# Side-chain preferences of a minibinder against a BrnT family toxin

The target is a bacterial BrnT family toxin.

Target sequence: MIENGYIDFEWDECKAAINAEKHGVSFEAAADAFSDPYARVVPNGKHSDYEERFFLIGMDLESRVLTVCHCERRGGSTIRIISARKSTRTEEREYWRYRNE

Starting minibinder sequence: GKKRMLALRFRFTAPDKNDPSKMIEVDIIVPSKKDPGLSADEQIKIMIDKGEKLLKRILDPDSPAFKELFKVLKEALKSMKSMLEEYNAELKQ

Here is the predicted structure of the unmutated complex.
């Protein structure tokens, strides 16, 4: 079965610039990581408020494993990107373990 | 300022390329390219190339399944043209 639809990615441009300077990861690359069929989404328990935040651990189109903090907004299919960085060695090992199961 | 990036979400079920006895639900998200000077047609071409790469991670490009899914993906992306044009026009305001 094939289904298609539309979603938006959204983010604050100033935070994207700070993130790119600090971590070397653009939010455009972070959005690409959502296309990884082997990506995992886990709750961000320490930073969760009334708005649920999650980490996506997924590979971008440059074959980097990224950790992307995001939330989903009501108003349709909107993914708000909050921060993005290269995954730690531990996160990357867990990504590959999952992908090879 | 808030930045937004329209994307196509394309979902299907396929055998896992790494373990074909196992079916996986695939959820491909193809974000538009935000670049000043790109027309909607140019954005669509870039998105088609991206979608092809994403499908190749899952399916053998010589398979009938790949051919069918890529054709549907291309058609879906091409149908986004007017939405991309409206989205681009709103950003210039």
């Amino acid at each position: 079965m094939i289904e298609n639809g539309y979603i938006d990615f959204e983010w604050d441009e100033c935070k994207a610039a700070i993130n790119a300077e600090k971590h070397g990861v653009s939010f455009e690359a972070a959005a690409d990581a959502f296309s990884d069929p082997y990506a995992r989404v886990v709750p961000n328990g320490k930073h969760s408020d009334y708005e649920e935040r999650f980490f996506l651990i997924g590979m971008d189109l440059e074959s980097r494993v990224l950790t992307v903090c995001h939330c989903e907004r009501r108003g349709g299919s909107t993914i708000r990107i909050i921060s993005a960085r290269k995954s730690t060695r531990t996160e990357e090992r867990e990504y590959w373990r999952y992908r090879n199961e | 300022g808030k930045k937004r990036m329209l994307a196509l979400r394309f979902r299907f079920t396929a055998p896992d390329k790494n373990d074909p006895s196992k079916m996986i639900e695939v959820d491909i998200i193809v974000p538009s390219k935000k670049d000043p000077g790109l027309s909607a047609d140019e954005q669509i071409k870039i998105m088609i190339d991206k979608g092809e790469k994403l499908l190749k991670r899952i399916l053998d490009p010589d398979s009938p399944a790949f051919k069918e899914l890529f054709k549907v993906l291309k058609e879906a992306l091409k149908s986004m043209k007017s939405m991309l044009e409206e989205y681009n026009a709103e950003l210039k305001q």

All structures and binding outcomes described here come from prediction, and none has been measured.

## The first strand and first helix

The first mutant carries p.Met5Trp, in the binder's first strand, and is predicted to improve binding greatly. Met5 forms a backbone hydrogen bond with target Phe9 and lies against target Phe9, Trp11 and Glu28. Tryptophan keeps the bond and the aromatic neighbours but leaves Glu28. Its broad ring may suit this aromatic patch, although binder Gly1 and Lys3 lose their backbone bonds to the target. This mutant becomes the running best.

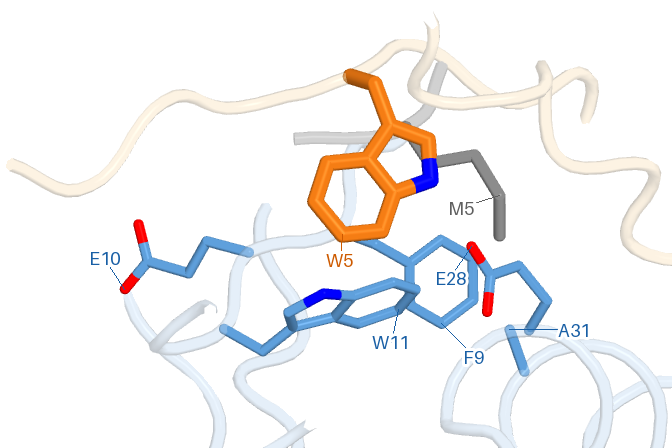
The p.Met5Trp site, with the old side chain in gray, the new one in orange, and target residues including Phe9, Trp11 and Glu28 in blue. Throughout, dashed lines are the polar contacts of just the one model drawn; some don't hold up in repeat predictions, and the text doesn't count them.

With p.Arg11Lys in the first strand and p.Ile58Ala in the first helix, predicted binding is stronger. Lys11 preserves the backbone bond to target Glu3, while Ala58 gives up most of isoleucine's contact with target Pro37. Elsewhere, binder Lys3 regains its backbone bond to target Trp11, and binder Asp16 settles against target Tyr38. Neither mutation can be credited alone, and both join Trp5 in the running best.

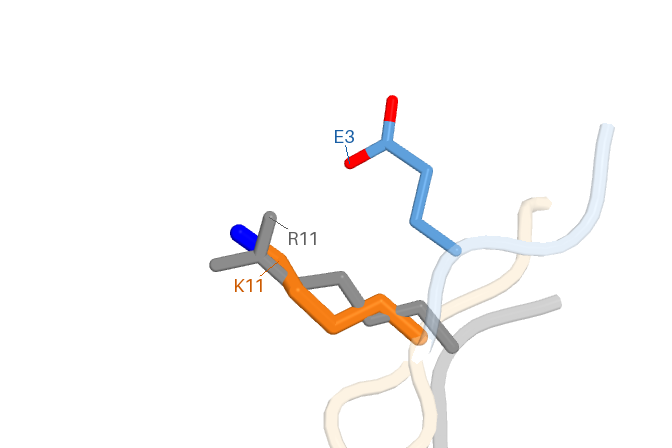
The p.Arg11Lys site beside target Glu3.

In the first helix, p.Lys50His leaves predicted binding about the same. Lysine rests against target Asp32 and Leu61 and forms a salt bridge with the aspartate. Histidine instead hydrogen-bonds to Asp32, which binder Leu54 now also touches. One polar partner can apparently stand in for another here. The running best keeps Lys50.

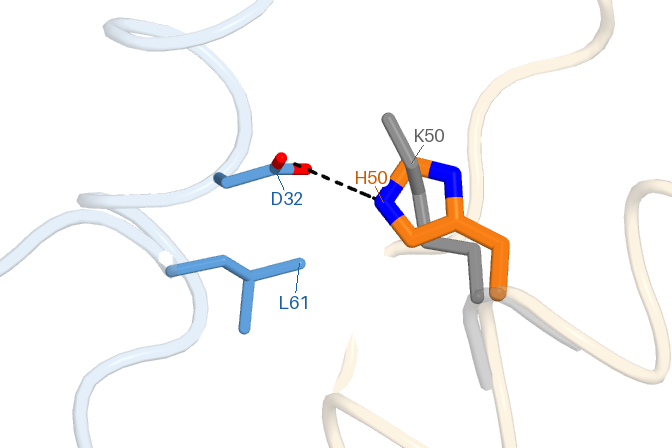
The p.Lys50His site with target Asp32 and Leu61.

Combining p.Phe10Leu in the first strand with p.Ala58Arg in the first helix is predicted to impair binding severely. In the running best, Phe10 covers target Ile2 and Ala58 only grazes target Pro37. The mutant cannot be placed reliably on the target, so its contacts are unknown. Reduced hydrophobic cover for Ile2 or a long, charged side chain beside Pro37 could be responsible.

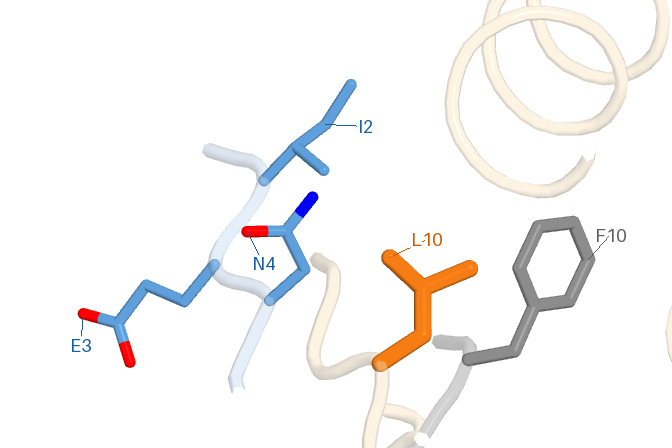
The p.Phe10Leu site with target Ile2, Glu3 and Asn4.

## The loop beside target Tyr38 and the paired strands

The mutant bearing p.Asp16Tyr in a loop and p.Asp27Ser in the second strand is expected to be a much weaker binder. Asp16 both touches and hydrogen-bonds to target Tyr38, whereas tyrosine stays against that ring but bonds to the backbone of target Arg99. Binder residue 27 remains at the fringe of target Phe34 and Ser35. The lost Tyr38 bond is a plausible cost, though the removal of either negative charge may also matter.

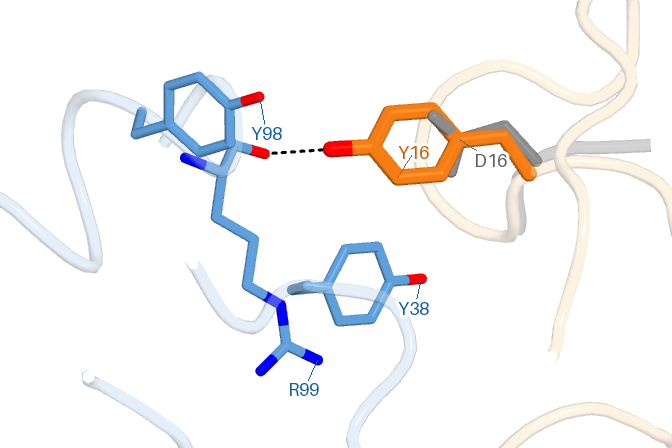
The p.Asp16Tyr site among target Tyr38, Tyr98 and Arg99.

When p.Ala7Phe in the first strand accompanies p.Asn18Asp in the loop, predicted binding is far weaker, and no dependable complex emerges. Ala7 ordinarily pairs with the backbone of target Ile7 and tucks against target Ile7 and Phe9, in a space that may be too small for a phenyl ring. Asn18 lies on target Tyr38 and bonds to the backbone of target Arg99, an arrangement that aspartate could also disturb.

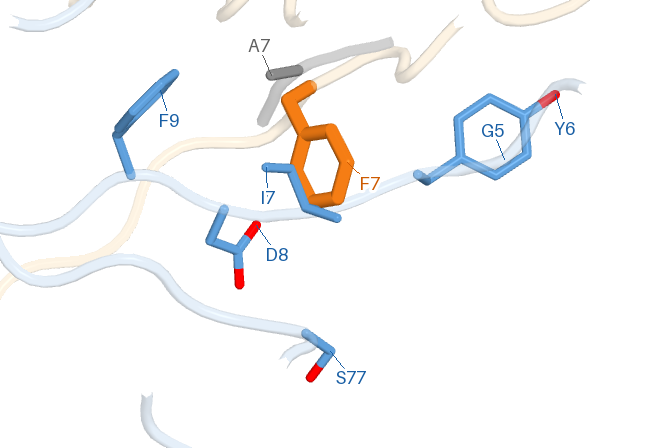
The p.Ala7Phe mutant laid onto the running best's pose, near target Tyr6, Ile7, Asp8 and Phe9.

## The helices and the ends of the first strand

The second-helix mutation p.Tyr87Phe makes little difference to predicted binding. Removing the hydroxyl eliminates a hydrogen bond to target Asp8, and phenylalanine finds no lasting contact with the target. The bond therefore seems dispensable, as polar contacts often are when water can replace them. Tyr87 stays in the running best.

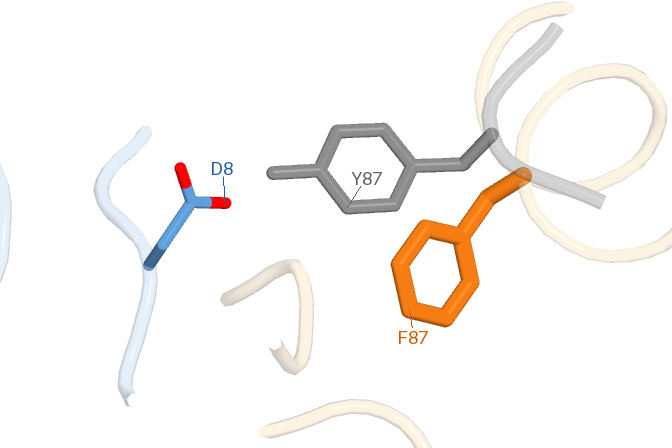
The p.Tyr87Phe site beside target Asp8.

Together, p.Asp27Ala in the second strand and p.Arg57Tyr in the first helix are predicted to impair binding greatly. Like the aspartate, Ala27 scarcely reaches target Phe34 and Ser35. Arg57 lies against target Asp36 and bonds to the backbone of target Met59 and Asp60. Tyrosine retains these partners and adds target Ser35, Pro37 and Leu61, so the wider contact does not explain the result. A positive charge may be valuable in this acidic stretch, but a contribution from Asp27 cannot be excluded.

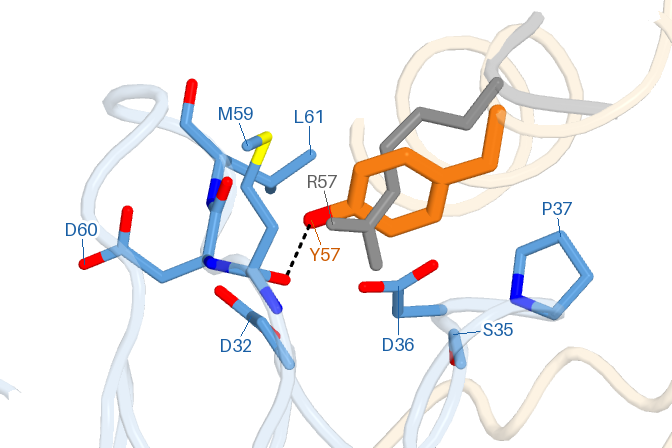
The p.Arg57Tyr site with target Ser35 to Pro37 and Met59 to Leu61.

A mutant with p.Lys3Tyr and p.Phe10Arg, both in the first strand, is expected to be a far weaker binder. Tyr3 loses lysine's backbone bond to target Trp11 and its contact with target Glu13. Arg10 leaves target Ile2 and merely skims target Glu3 to Tyr6, while binder Leu69 also parts from Ile2. The strand appears to loosen at both ends, and a new salt bridge from binder Lys34 to target Glu13 evidently does not compensate.

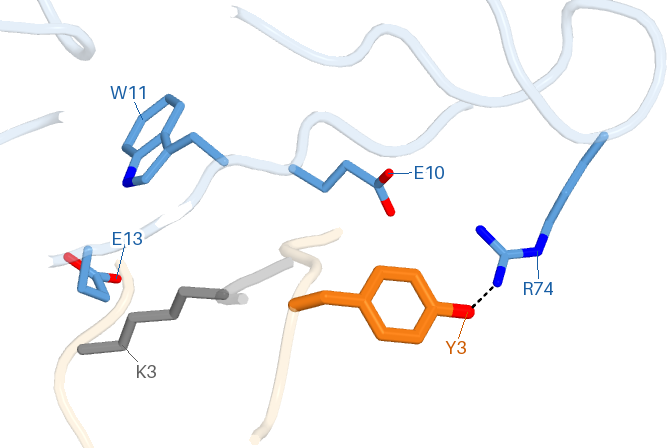
The p.Lys3Tyr site with target Glu10, Trp11, Glu13 and Arg74.

With p.Tyr87His in the second helix, predicted binding is essentially unchanged. Histidine, like phenylalanine, loses the hydrogen bond to target Asp8 and makes no persistent contact in its place. This supports the inference that the position contributes little to the interface, and the mutation is not carried forward.

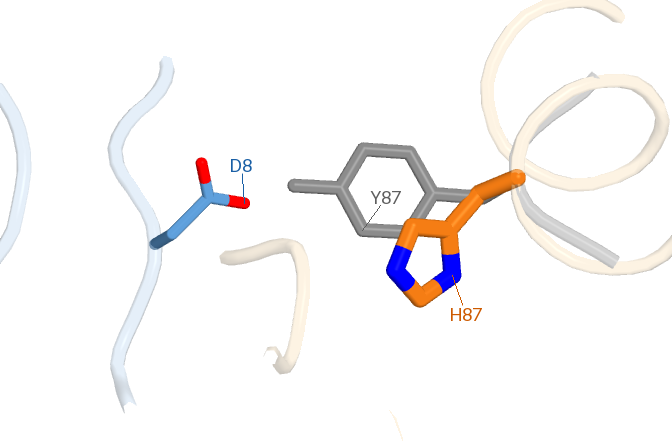
The p.Tyr87His site beside target Asp8.

On its own, p.Arg57Glu in the first helix is predicted to impair binding severely. The contact with target Asp36 and the bonds to the backbone of target Met59 and Asp60 disappear, leaving a faint touch on target Pro37. Binder Asp16 also disengages from target Tyr38. Glutamate cannot donate hydrogen bonds as arginine does, and the nearby target aspartates probably repel it.

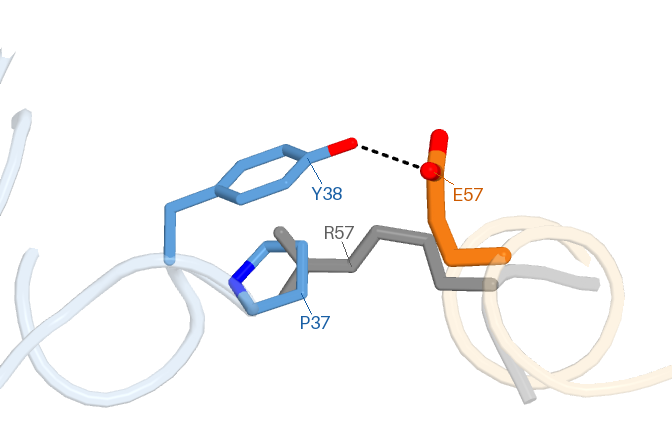
The p.Arg57Glu site near target Pro37 and Tyr38, with the running best laid onto the mutant's pose.

The first-strand pair p.Arg4Glu and p.Phe10Ile makes predicted binding much weaker. Arg4 lies across target Asp8 and Glu10, albeit near the like charge of target Arg74. Glutamate loses that packing and brings its own negative charge close to Glu10. Ile10, meanwhile, hardly reaches target Ile2, which phenylalanine covers. Both repulsion and lost hydrophobic contact are reasonable explanations, and this mutant does not separate them.

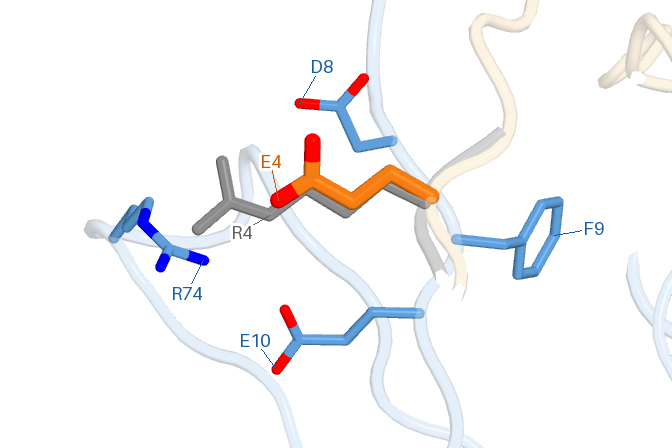
The p.Arg4Glu site with target Asp8, Phe9, Glu10 and Arg74.

Introducing p.Lys33Arg in a loop along with p.Arg57Glu in the first helix yields what is expected to be a far weaker binder. Arg33 forms a salt bridge with target Asp32, where lysine has no regular partner. Glu57, however, loses arginine's hold on target Asp36, Met59 and Asp60, and the binder shifts on the target. Since p.Arg57Glu is damaging alone, it probably accounts for much of the loss.

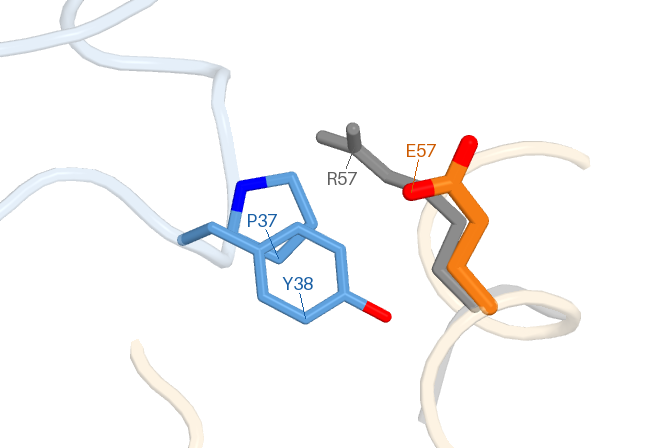
The p.Arg57Glu site near target Pro37 and Tyr38, with the running best superposed on this double mutant's pose.

## The hydrophobic face around target Ile7, Phe9 and Trp11

For p.Trp5Met in the first strand with p.Leu54Ile in the first helix, predicted binding is much weaker. Methionine keeps tryptophan's contacts with target Phe9 and Trp11 and again touches target Glu28. Ile54 retains leucine's contact with target Ser35 but not with target Leu61, and binder Ala7 loses its packing against target Ile7. The outcome agrees with the earlier advantage of tryptophan, although a β-branched residue in the helix may carry its own cost.

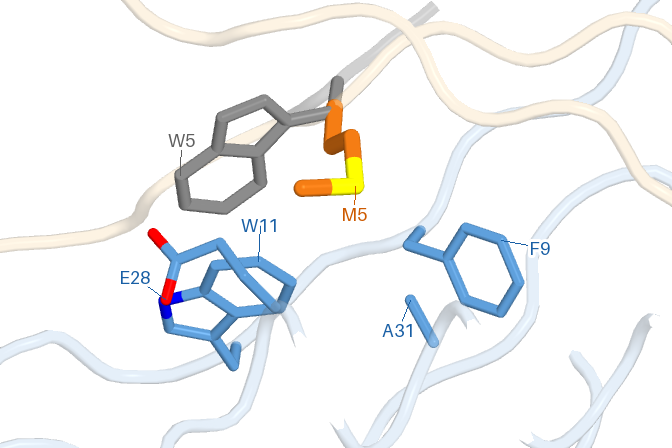
The p.Trp5Met site with target Phe9, Trp11, Glu28 and Ala31.

Pairing p.Ala7Tyr in the first strand with p.Asn18Gln in the loop is predicted to impair binding greatly. No trustworthy arrangement of the complex results, so the fate of Ala7's contacts with target Ile7 and Phe9, and Asn18's with target Tyr38 and Arg99, is unknown. Glutamine preserves the amide, which casts suspicion on the ring at binder position 7, but its extra length could matter too.

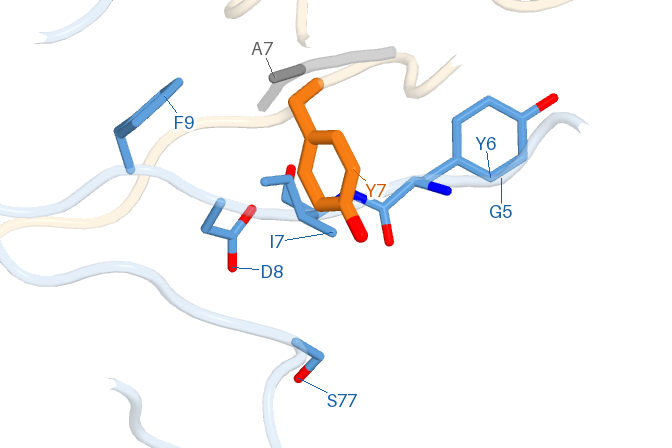
The p.Ala7Tyr mutant laid onto the running best's pose, near target Tyr6, Ile7, Asp8 and Phe9.

The mutant containing p.Ala7Arg and p.Phe12Tyr, both in the first strand, is expected to be a much weaker binder. Arg7 loses alanine's backbone bond and close packing, and only brushes target Gly5 to Ile7. Binder residue 12 goes from marginal contact with target Met1 and Ile2 to none that persists, and binder Asp16 loses its bond to target Tyr38. Disrupted strand pairing around Arg7 seems the likelier cause.

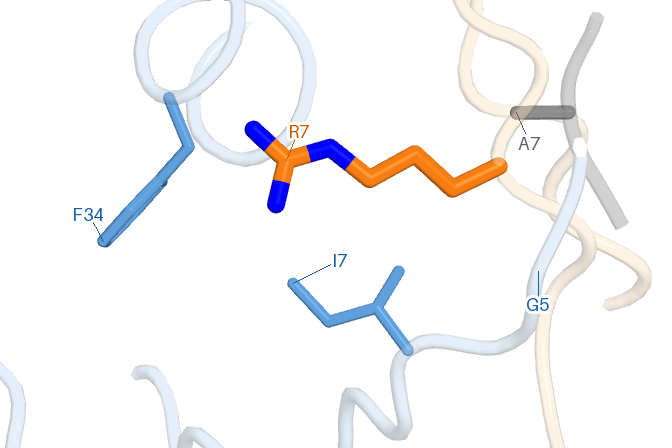
The p.Ala7Arg site near target Gly5, Ile7 and Phe34, with the running best laid onto the mutant's pose.

In the second strand, p.Ile29Trp leaves predicted binding far weaker. Ile29 sits against target Ile7 and Phe9 while its backbone bonds to target Ser35. Tryptophan keeps all of this and also reaches target Phe34 and Ile79, although binder Arg9 comes away from target Ile7. These contacts do not readily explain so large a loss, but the bulky ring may strain a closely fitted region.

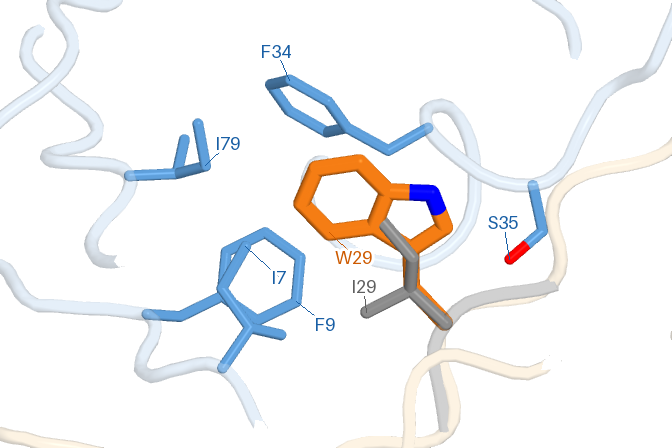
The p.Ile29Trp site among target Ile7, Phe9, Phe34, Ser35 and Ile79.

The combination of p.Ala7Met in the first strand and p.Asp27His in the second is predicted to impair binding severely. The binder's placement becomes uncertain, leaving no new contacts to interpret. In the running best, Asp27 is peripheral to target Phe34 and Ser35, whereas Ala7 fits against target Ile7 and Phe9. Even a flexible side chain may be too large there, though His27 could share the responsibility.

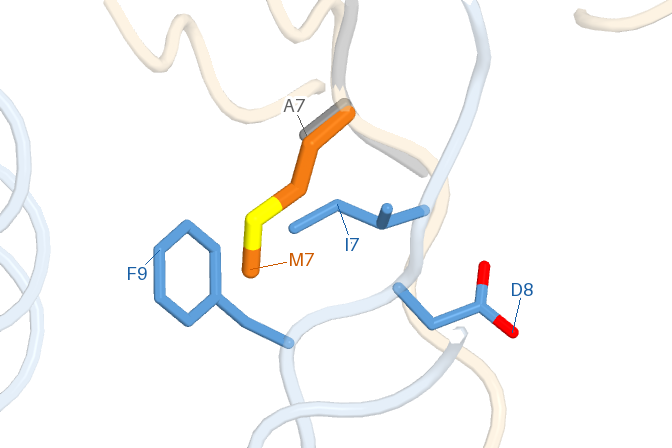
The p.Ala7Met mutant laid onto the running best's pose, beside target Ile7, Asp8 and Phe9.

With p.Lys2Thr and p.Trp5Met, both in the first strand, predicted binding is stronger. Thr2 keeps lysine's contact with target Glu10 but removes a positive charge from beside target Arg73 and Arg80. Met5 maintains the backbone bond to target Phe9 and the packing against Phe9 and Trp11. This time it does not touch target Glu28, which instead forms a salt bridge with binder Lys3. Relief of repulsion and the new bridge plausibly contribute, and methionine's poorer showing elsewhere suggests that its effect depends on its neighbours. Both mutations enter the running best.

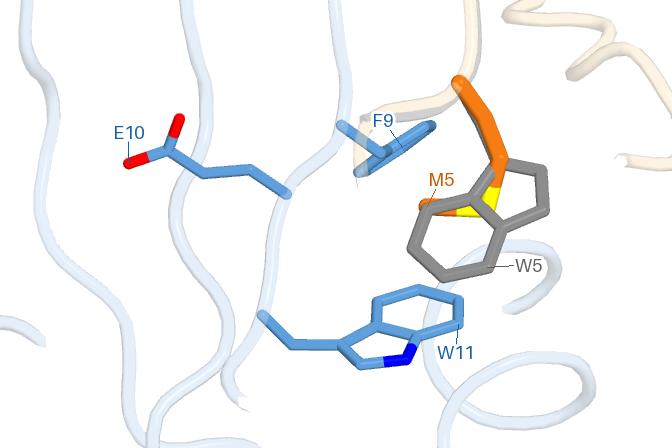
The p.Trp5Met site with target Phe9, Glu10 and Trp11.

## The interface as a whole

This last mutant is the best design overall and is expected to be a far stronger binder than the start. It differs from the start by p.Lys2Thr, p.Arg11Lys and p.Ile58Ala, position 5 having returned to methionine.

Final sequence: GTKRMLALRFKFTAPDKNDPSKMIEVDIIVPSKKDPGLSADEQIKIMIDKGEKLLKRALDPDSPAFKELFKVLKEALKSMKSMLEEYNAELKQ

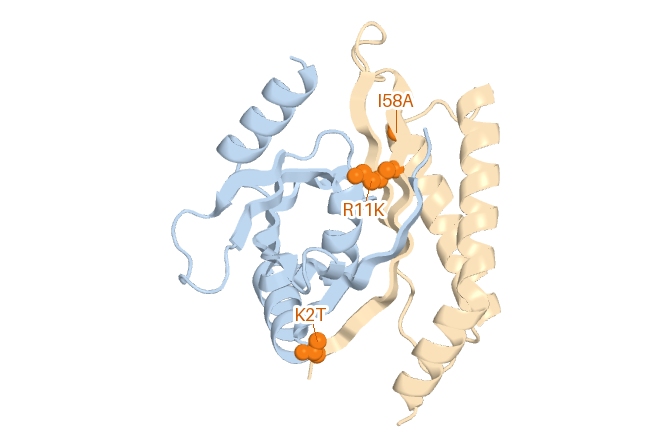
The whole final complex, with the target in pale blue, the binder in pale orange and the side chains that differ from the start as orange spheres.

The predictions favor a binder whose first strand pairs, backbone to backbone, with target Glu3 to Glu13, and whose nonpolar side chains fit closely over target Ile7, Phe9 and Trp11. This means alanine at binder position 7, isoleucine rather than tryptophan at 29, and at 5 either tryptophan or, alongside Thr2, methionine. Phenylalanine at binder position 10 is the preferred cover for target Ile2. Every mutant that enlarges Ala7 or replaces Phe10 has much weaker predicted binding, though each also carries a second mutation.

Among the polar contacts, the clearest preference is for binder Arg57, a positively charged hydrogen-bond donor facing target Asp36, Met59 and Asp60. Evidence from double mutants more tentatively favors a neutral residue at binder position 2, near the target's arginines, and the retention of binder Lys3, Arg4, Asp16 and Leu54. Binder positions 50 and 87 tolerate the substitutions tried.

The predictions weigh against bulk at binder positions 7 and 29, and against negative charge at 57 and probably at 4. They appear to reward suitable size, complementary charge and intact strand pairing more than additional contact with the target.